Scientist: The target is a DJ-1/PfpI family protein from Spiroplasma, and its sequence is: MSDIKAAIFLATGYEMGEAIITIDLLRRAKITVDLVSVTEELLVKSSHNVEIKCDKIIQTINFSDYKILILPGGSTGVENLNQVQLLKDKLVEFSNDENKLVAAICAAPQILGQLNLLDNKKVTFYPGCDQGLDKAIKTSEPVVVSGNIITGKSIGCAFQFALKIVSILLNKASADEVKQALEF

The starting minibinder is: NRDYEAIYKRFLKNGEYKRASEIYVLLEVYRILKRLLKKAKDAGDEEKIAEYEAAIKYYEEEMDKF

Backbone model:
């Protein structure tokens, strides 16, 4: 495992495909990824009723240990993530720190938009999930990088989203190795 | 241990709303951890006890900065 740590935040109703693809590809690149429950329990149920045991609850992590905070989609999961003030405060902190990264896919970019973190920035998102994005430069690209903020369109773009994160956290060669191993 | 609730209330009374909001979030996490620690102690879960005690110490240190 590299020294770089990522945290992916899971709430009840998260999109499991987006989360698992991201976890899988980052771990293939030997990035330490902590699955962080935003509930008080380690078991978190997805939008399609699959339970996953997270590594940690949000109350016990030290956010300074992480290079990147990652938000999966799922409308219900995003609504639940948006209720977690500690997470939102840290998203603002990370977004304002040029040495840190924030990534959000599908419906999750709305959280960043509602925090006014996407004003005048190019973003992508799931069509119709654009609350708080009025001042963003909306695109339909699979993945968009705007400074230290990475957005992904949807579950169908989750592989590109994860590979872009690997490329930024490590380098293009590491991302290409993961991509090749997946038989792209 | 400092009385963090009294500090929060003082910030509110003095109109220091940004500081009040910041310490309130930390205080909510701290209260959750104290409850979880009690549950872990009641269950004899040594690994969770150690984890929650470390987290409590971290949040006490953060709140002490106020």
């Amino acid at each position: 495992m590299s020294d770089i740590k990522a945290a992916i935040f899971l709430a009840t109703g998260y999109e499991m495909g987006e989360a698992i693809i991201t976890i899988d590809l980052l771990r293939r690149a030997k990035i330490t990824v902590d699955l962080v429950s935003v509930t008080e329990e380690l078991l978190v149920k997805s939008s399609h009723n699959v339970e996953i045991k997270c590594d940690k609850i949000i109350q016990t992590i030290n956010f300074s240990d992480y290079k990147i905070l990652i938000l999966p989609g799922g409308s219900t999961g995003v609504e639940n993530l948006n209720q977690v003030q500690l997470l939102k405060d840290k998203l603002v902190e990370f977004s304002n720190d040029e040495n840190k990264l924030v990534a959000a896919i599908c419906a999750a970019p709305q959280i960043l938009g509602q925090l006014n973190l996407l004003d005048n920035k190019k973003v992508t998102f799931y069509p119709g999930c654009d609350q708080g994005l009025d001042k963003a430069i909306k695109t339909s690209e699979p993945v968009v990088v705007s400074g230290n903020i990475i957005t992904g369109k949807s579950i169908g773009c989750a592989f590109q989203f994860a590979l872009k994160i690997v490329s930024i956290l490590l380098n293009k060669a590491s991302a290409d190795e993961v991509k090749q191993a997946l038989e792209f | 241990n400092r009385d963090y609730e009294a500090i929060y209330k003082r910030f509110l009374k003095n109109g220091e709303y940004k500081r009040a909001s910041e310490i309130y979030v930390l205080l909510e996490v701290y209260r959750i951890l104290k409850r979880l620690l009690k549950k872990a102690k009641d269950a004899g879960d040594e690994e969770k006890i150690a984890e929650y005690e470390a987290a409590i110490k971290y949040y006490e240190e953060e709140m002490d900065k106020f």

Colleague: All the structures and binding outcomes here are computed predictions rather than measurements.

Scientist: What happens when the binder has lysine in place of Val29, glutamine in place of Leu36 and proline in place of Tyr59?

Colleague: That variant comes out far behind the starting design in the prediction, with no reliable placement on the target. Val29, in the binder's second helix, rests against the target's Gln59 and Leu86. Leu36 only grazes the target's Glu40 and Ile57, and Tyr59, in the third helix, lightly brushes its Ile58, Gln59, Ile61 and Leu86. Lysine puts a charge beside a leucine, and proline tends to break helices, but the three effects can't be separated. The starting design remains the parent.

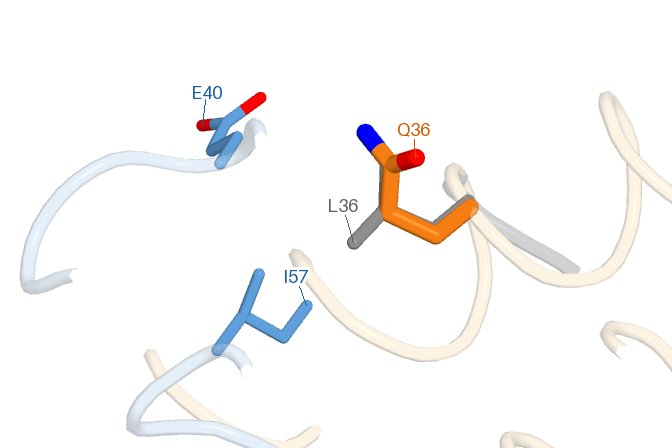
Glutamine in place of Leu36, overlaid on the parent's pose near the target's Glu40 and Ile57, with the old side chain gray, the new one orange and target residues blue. In every panel, a dashed line is a polar contact in that particular model; the description keeps to bonds found in a majority of the models.

Scientist: How about glutamine in place of Val25?

Colleague: It is far inferior by the score, so the parent stays. Val25, also in the second helix, packs against the target's Gln85 and Leu86, while the variant finds no dependable binding position. A longer side chain ending in an amide may be hard to fit where a compact one sits.

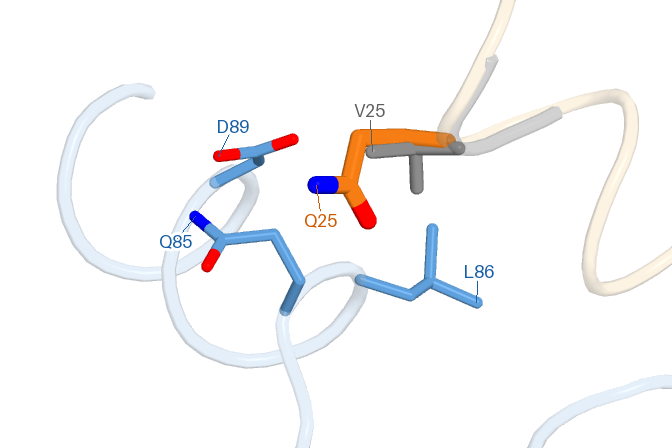
Glutamine in place of Val25, overlaid on the parent's pose with the target's Gln85, Leu86 and Asp89.

Scientist: And serine in place of Leu33?

Colleague: The prediction puts it far behind, and it is dropped. Leu33 lies against the target's Gln59, and with serine the model can't settle on a complex. Serine is probably too small and polar to supply the packing surface that leucine offers.

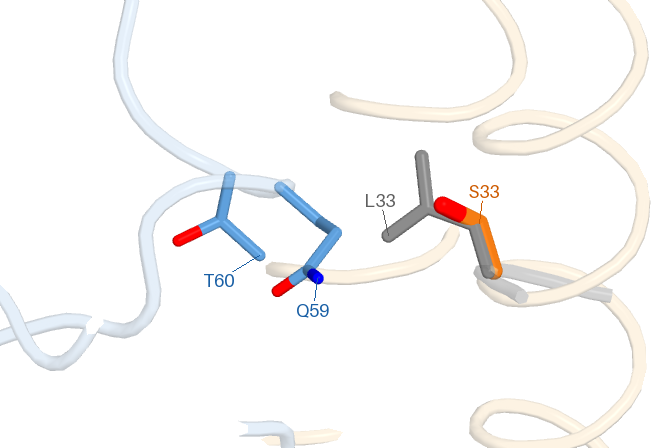
Serine in place of Leu33, overlaid on the parent's pose beside the target's Gln59 and Thr60.

Scientist: Suppose we take lysine in place of Arg35, with arginine in place of both Glu51 and Tyr59?

Colleague: This one also comes out far behind in the prediction and isn't kept. In the parent, Arg35 forms a salt bridge with the target's Glu40, and Glu51 both packs against and hydrogen bonds to the target's Thr60. The variant's placement is too uncertain to read contacts from. Lysine keeps the positive charge but has a shorter reach, while arginine at 51 reverses the charge and can't accept a hydrogen bond as glutamate can. Either might hurt, though none of the three mutations is isolated.

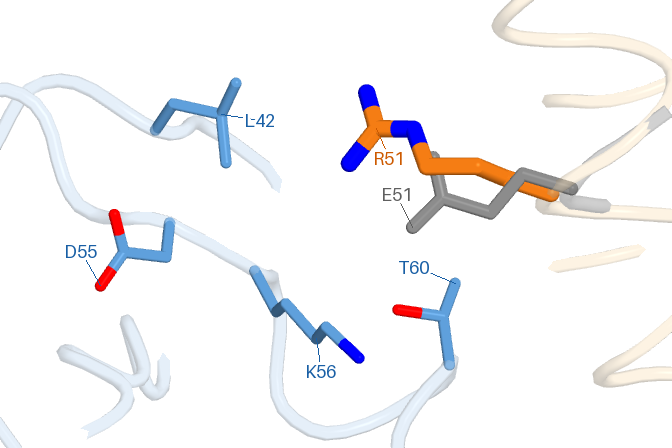
Arginine in place of Glu51, overlaid on the parent's pose among the target's Leu42, Asp55, Lys56 and Thr60.

Scientist: What does threonine in place of Val25 do?

Colleague: By the score it is far superior, and it becomes the parent. Thr25 packs against the target's Gln85 and Leu86 just as valine does, so the contacts don't explain the gain. Threonine keeps valine's small, branched shape and trades a methyl for a hydroxyl. Given the glutamine result, I infer that this spot accepts polarity if the side chain stays compact.

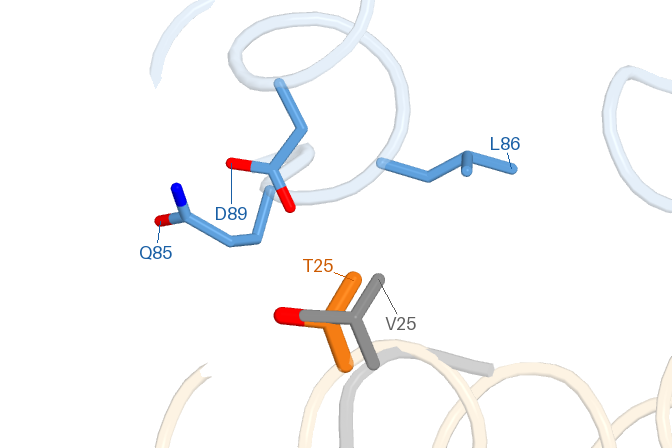
Threonine in place of Val25, with the target's Gln85, Leu86 and Asp89.

Scientist: What about leucine in place of Phe66?

Colleague: It comes out about level in the prediction, so the parent keeps phenylalanine. This is the binder's terminal residue, beyond the third helix, and neither side chain makes steady contact with the target.

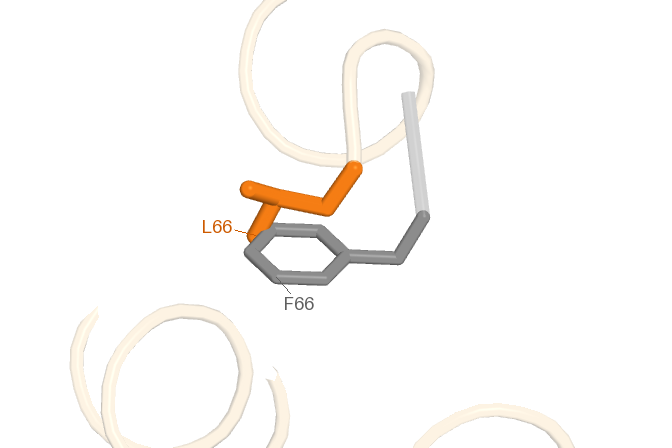
Leucine in place of Phe66, with no target residue near enough to draw.

Scientist: How does the binder fare with isoleucine in place of Glu22, threonine in place of Ile32 and arginine in place of Tyr59?

Colleague: That variant comes out ahead in the prediction, and all three mutations carry forward. Where Tyr59 only skims the target's Gln59 and Leu86, Arg59 hydrogen bonds to the backbone of the target's Ile58, Gln59 and Ile61. Arginine's long side chain, tipped with hydrogen bond donors, is well suited to reaching backbone carbonyls. The binder's unchanged Glu62 also gains a salt bridge with the target's Lys90.

Thr32 keeps isoleucine's packing against the target's Glu40 and Gln59. Ile22 just reaches the target's Asp89, whereas Glu22 has no steady contact, and removing a negative charge near that aspartate may help. The new polar contacts are a plausible cause, but no single mutation can take the credit. Arg59 also appears in the earlier variant with Lys35 and Arg51, which suggests the trouble there lies with one or both of those.

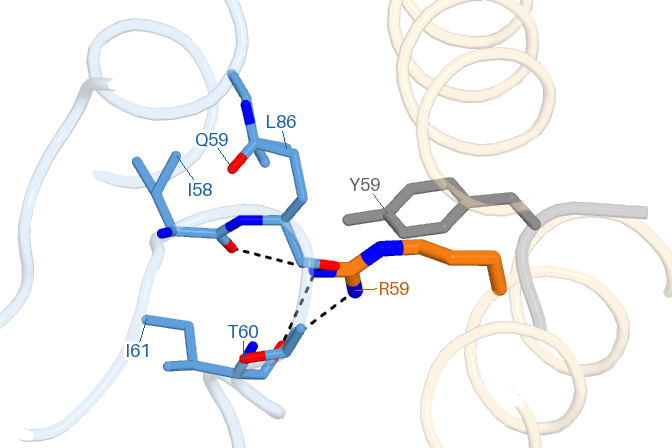
Arginine in place of Tyr59, with the target's Ile58, Gln59, Thr60, Ile61 and Leu86.

Scientist: What if histidine goes in place of both Val29 and Arg35, with threonine in place of Tyr52?

Colleague: The result is far inferior by the score, and the parent stands. No trustworthy complex emerges. The mutations disturb three contacts at once: Val29 against the target's Gln59 and Leu86, Arg35's salt bridge to its Glu40, and Tyr52 against its Thr60. Histidine is bulkier than valine and, being mostly uncharged, a poor substitute for arginine, while threonine lacks tyrosine's broad ring. Which matters most is unresolved.

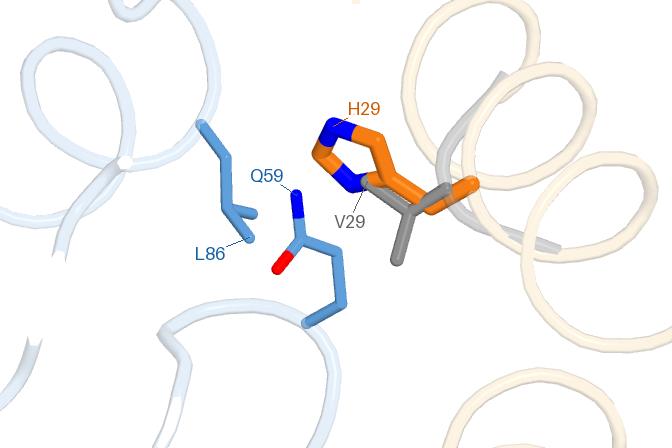
Histidine in place of Val29, overlaid on the parent's pose with the target's Gln59 and Leu86.

Scientist: And leucine in place of Ala54?

Colleague: The prediction places it ahead, making it the new parent. Neither residue at this position in the third helix touches the target steadily, so the contacts offer no explanation. Leucine might improve packing within the binder, but that is a guess.

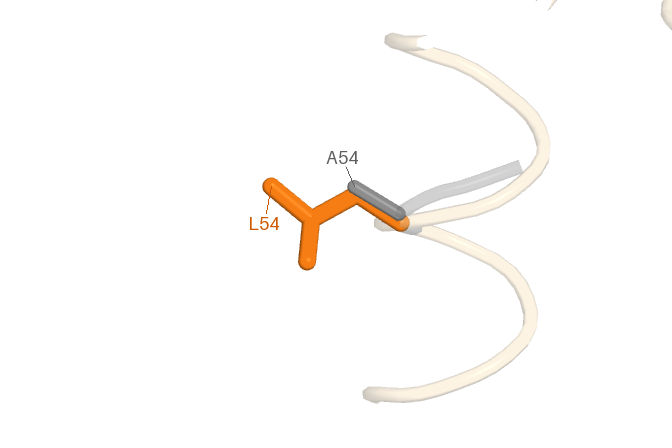
Leucine in place of Ala54, with no target residue close enough to show.

Scientist: What comes of lysine in place of Arg19, threonine in place of Val29 and alanine in place of Lys65?

Colleague: Together they are roughly even with the parent by the score, and none is adopted. Binder positions 19 and 65 have no lasting contact with the target before or after. Thr29 still packs against the target's Gln59 but loses valine's contact with its Leu86.

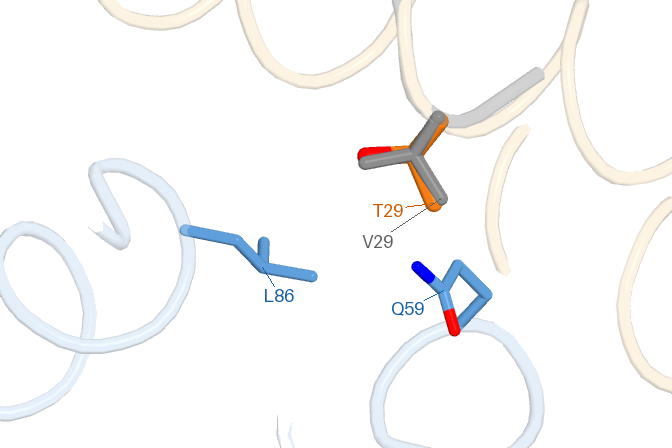
Threonine in place of Val29 in the triple variant, with the target's Gln59 and Leu86.

Scientist: And threonine in place of Val29 on its own?

Colleague: Again the prediction is about level, and valine stays. Thr29 once more holds the target's Gln59 and gives up its Leu86, so that second contact seems dispensable when the side chain keeps its size and shape. Lysine and histidine here appear only alongside other mutations, so a size limit is plausible but unproven.

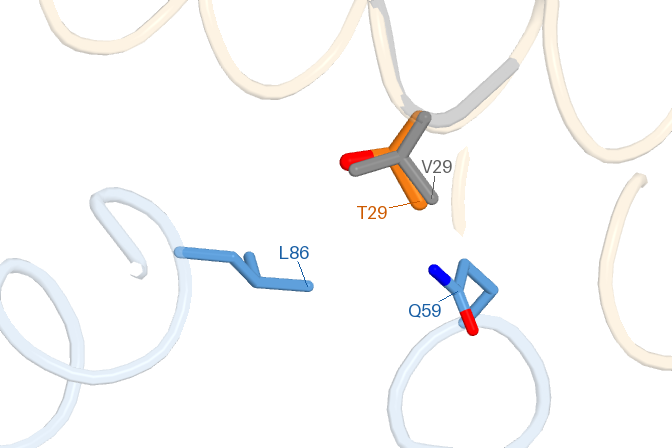
Threonine in place of Val29 as a single mutation, with the target's Gln59 and Leu86.

Scientist: How does phenylalanine in place of Tyr58 do?

Colleague: It comes out behind in the prediction, so tyrosine is retained. In the parent, Tyr58 in the third helix packs against the target's Ile61 and Asn62, while Phe58 keeps only Asn62. The two differ by just a hydroxyl, which may extend the ring's reach or help position it against that loop.

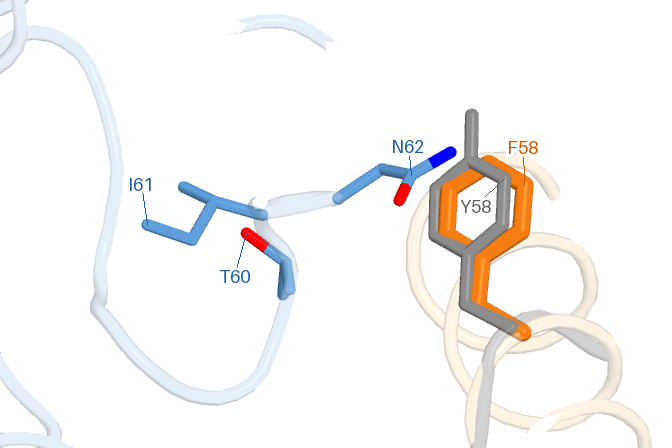
Phenylalanine in place of Tyr58, with the target's Thr60, Ile61 and Asn62.

Scientist: What about tyrosine in place of Arg31?

Colleague: The score is essentially unchanged, and so is the parent. Although position 31 is in the second helix with several contact residues, neither side chain steadily engages the target, which may be why trading a charge for a ring matters so little.

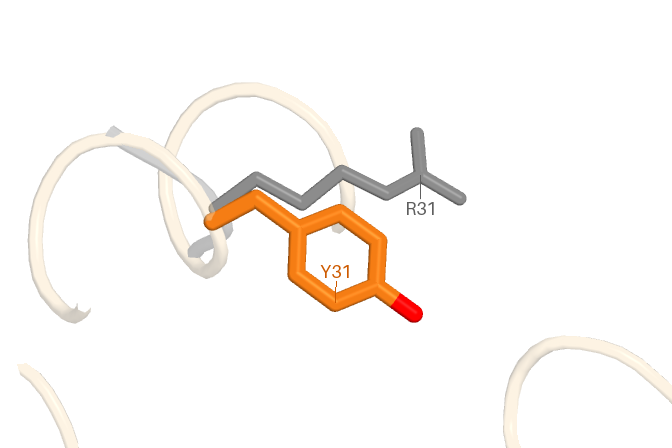
Tyrosine in place of Arg31, with no target residue within drawing range.

Scientist: And histidine in place of Leu33?

Colleague: That falls far behind in the prediction, and leucine stays. Leu33 packs against the target's Gln59, but the histidine variant has no convincing placement. Both a small polar residue and a polar ring fare badly here, so I infer that leucine's shape and nonpolar surface matter, whether for that contact or for the binder's own fold.

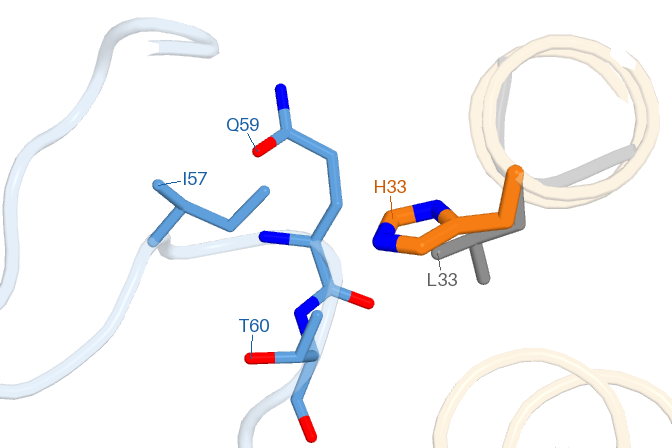
Histidine in place of Leu33, overlaid on the parent's pose near the target's Ile57, Gln59 and Thr60.

Scientist: What happens with leucine in place of Ala55?

Colleague: By the score this variant is far inferior, and it is set aside. Ala55 sits directly against the target's Thr60, and with leucine the model no longer docks the binder reliably. There is probably room for little more than a methyl. The same substitution is favorable at neighboring position 54, but that residue isn't pressed against the target.

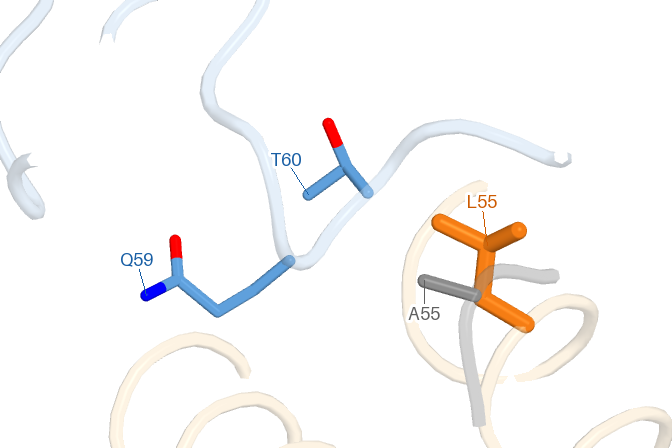
Leucine in place of Ala55, with the target's Gln59 and Thr60.

Scientist: How about isoleucine in place of Lys48?

Colleague: It comes out behind in the prediction and isn't carried forward. Lys48, in the third helix, makes glancing contact with the target's Leu42, which Ile48 loses, although the binder's Tyr52 gains packing against the target's Ile57. Such small shifts don't clearly explain the drop. Isoleucine may simply suit this spot less than a long, flexible, charged side chain.

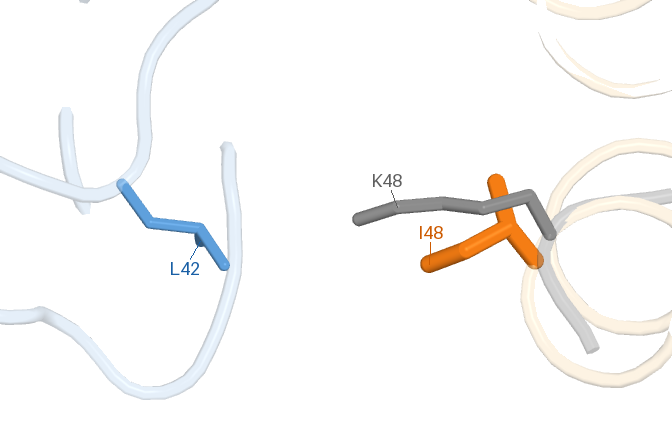
Isoleucine in place of Lys48, with the target's Leu42.

Scientist: Which design is best overall, then?

Colleague: The one with isoleucine in place of Glu22, threonine in place of both Val25 and Ile32, leucine in place of Ala54 and arginine in place of Tyr59. It comes out far ahead of the starting design in the prediction, with a confidently modelled interface. Its sequence is: NRDYEAIYKRFLKNGEYKRASIIYTLLEVYRTLKRLLKKAKDAGDEEKIAEYELAIKYREEEMDKF

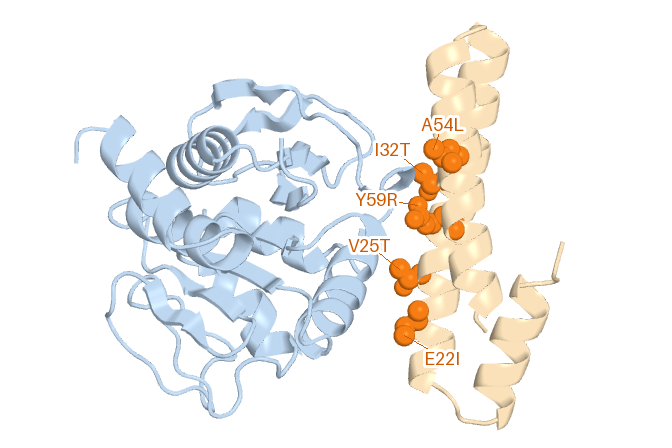
The whole final complex, with the target pale blue, the binder pale orange and the side chains that differ from the start as orange spheres.

Scientist: So what does this target want from a binder?

Colleague: The predictions favor two helices packed closely around the target's Gln59 and Thr60, with polar contacts alongside. On the binder's second helix, they favor compact threonine at 25 against the target's Gln85 and Leu86, and valine or threonine at 29 and leucine at 33 against its Gln59. Thr32 and Arg35 meet the target's Glu40, the arginine through a salt bridge.

On the third helix, they favor tiny Ala55 against the target's Thr60, accompanied by Tyr52 and hydrogen-bonding Glu51. Tyr58 covers the target's Ile61 and Asn62, Arg59 bonds to the backbone of its Gln59 and Ile61, and Glu62 pairs with its Lys90. Leucine at 54 is also favored, without a steady target contact. Support for the binder's positions 22, 32, 35, 51, 52 and 59 comes only from combined mutations, and Glu62 is never varied.

The predictions argue against glutamine at binder position 25, serine or histidine at 33, and a bulky residue such as leucine at 55. Less strongly, they disfavor removing the hydroxyl of Tyr58 or putting isoleucine in place of Lys48.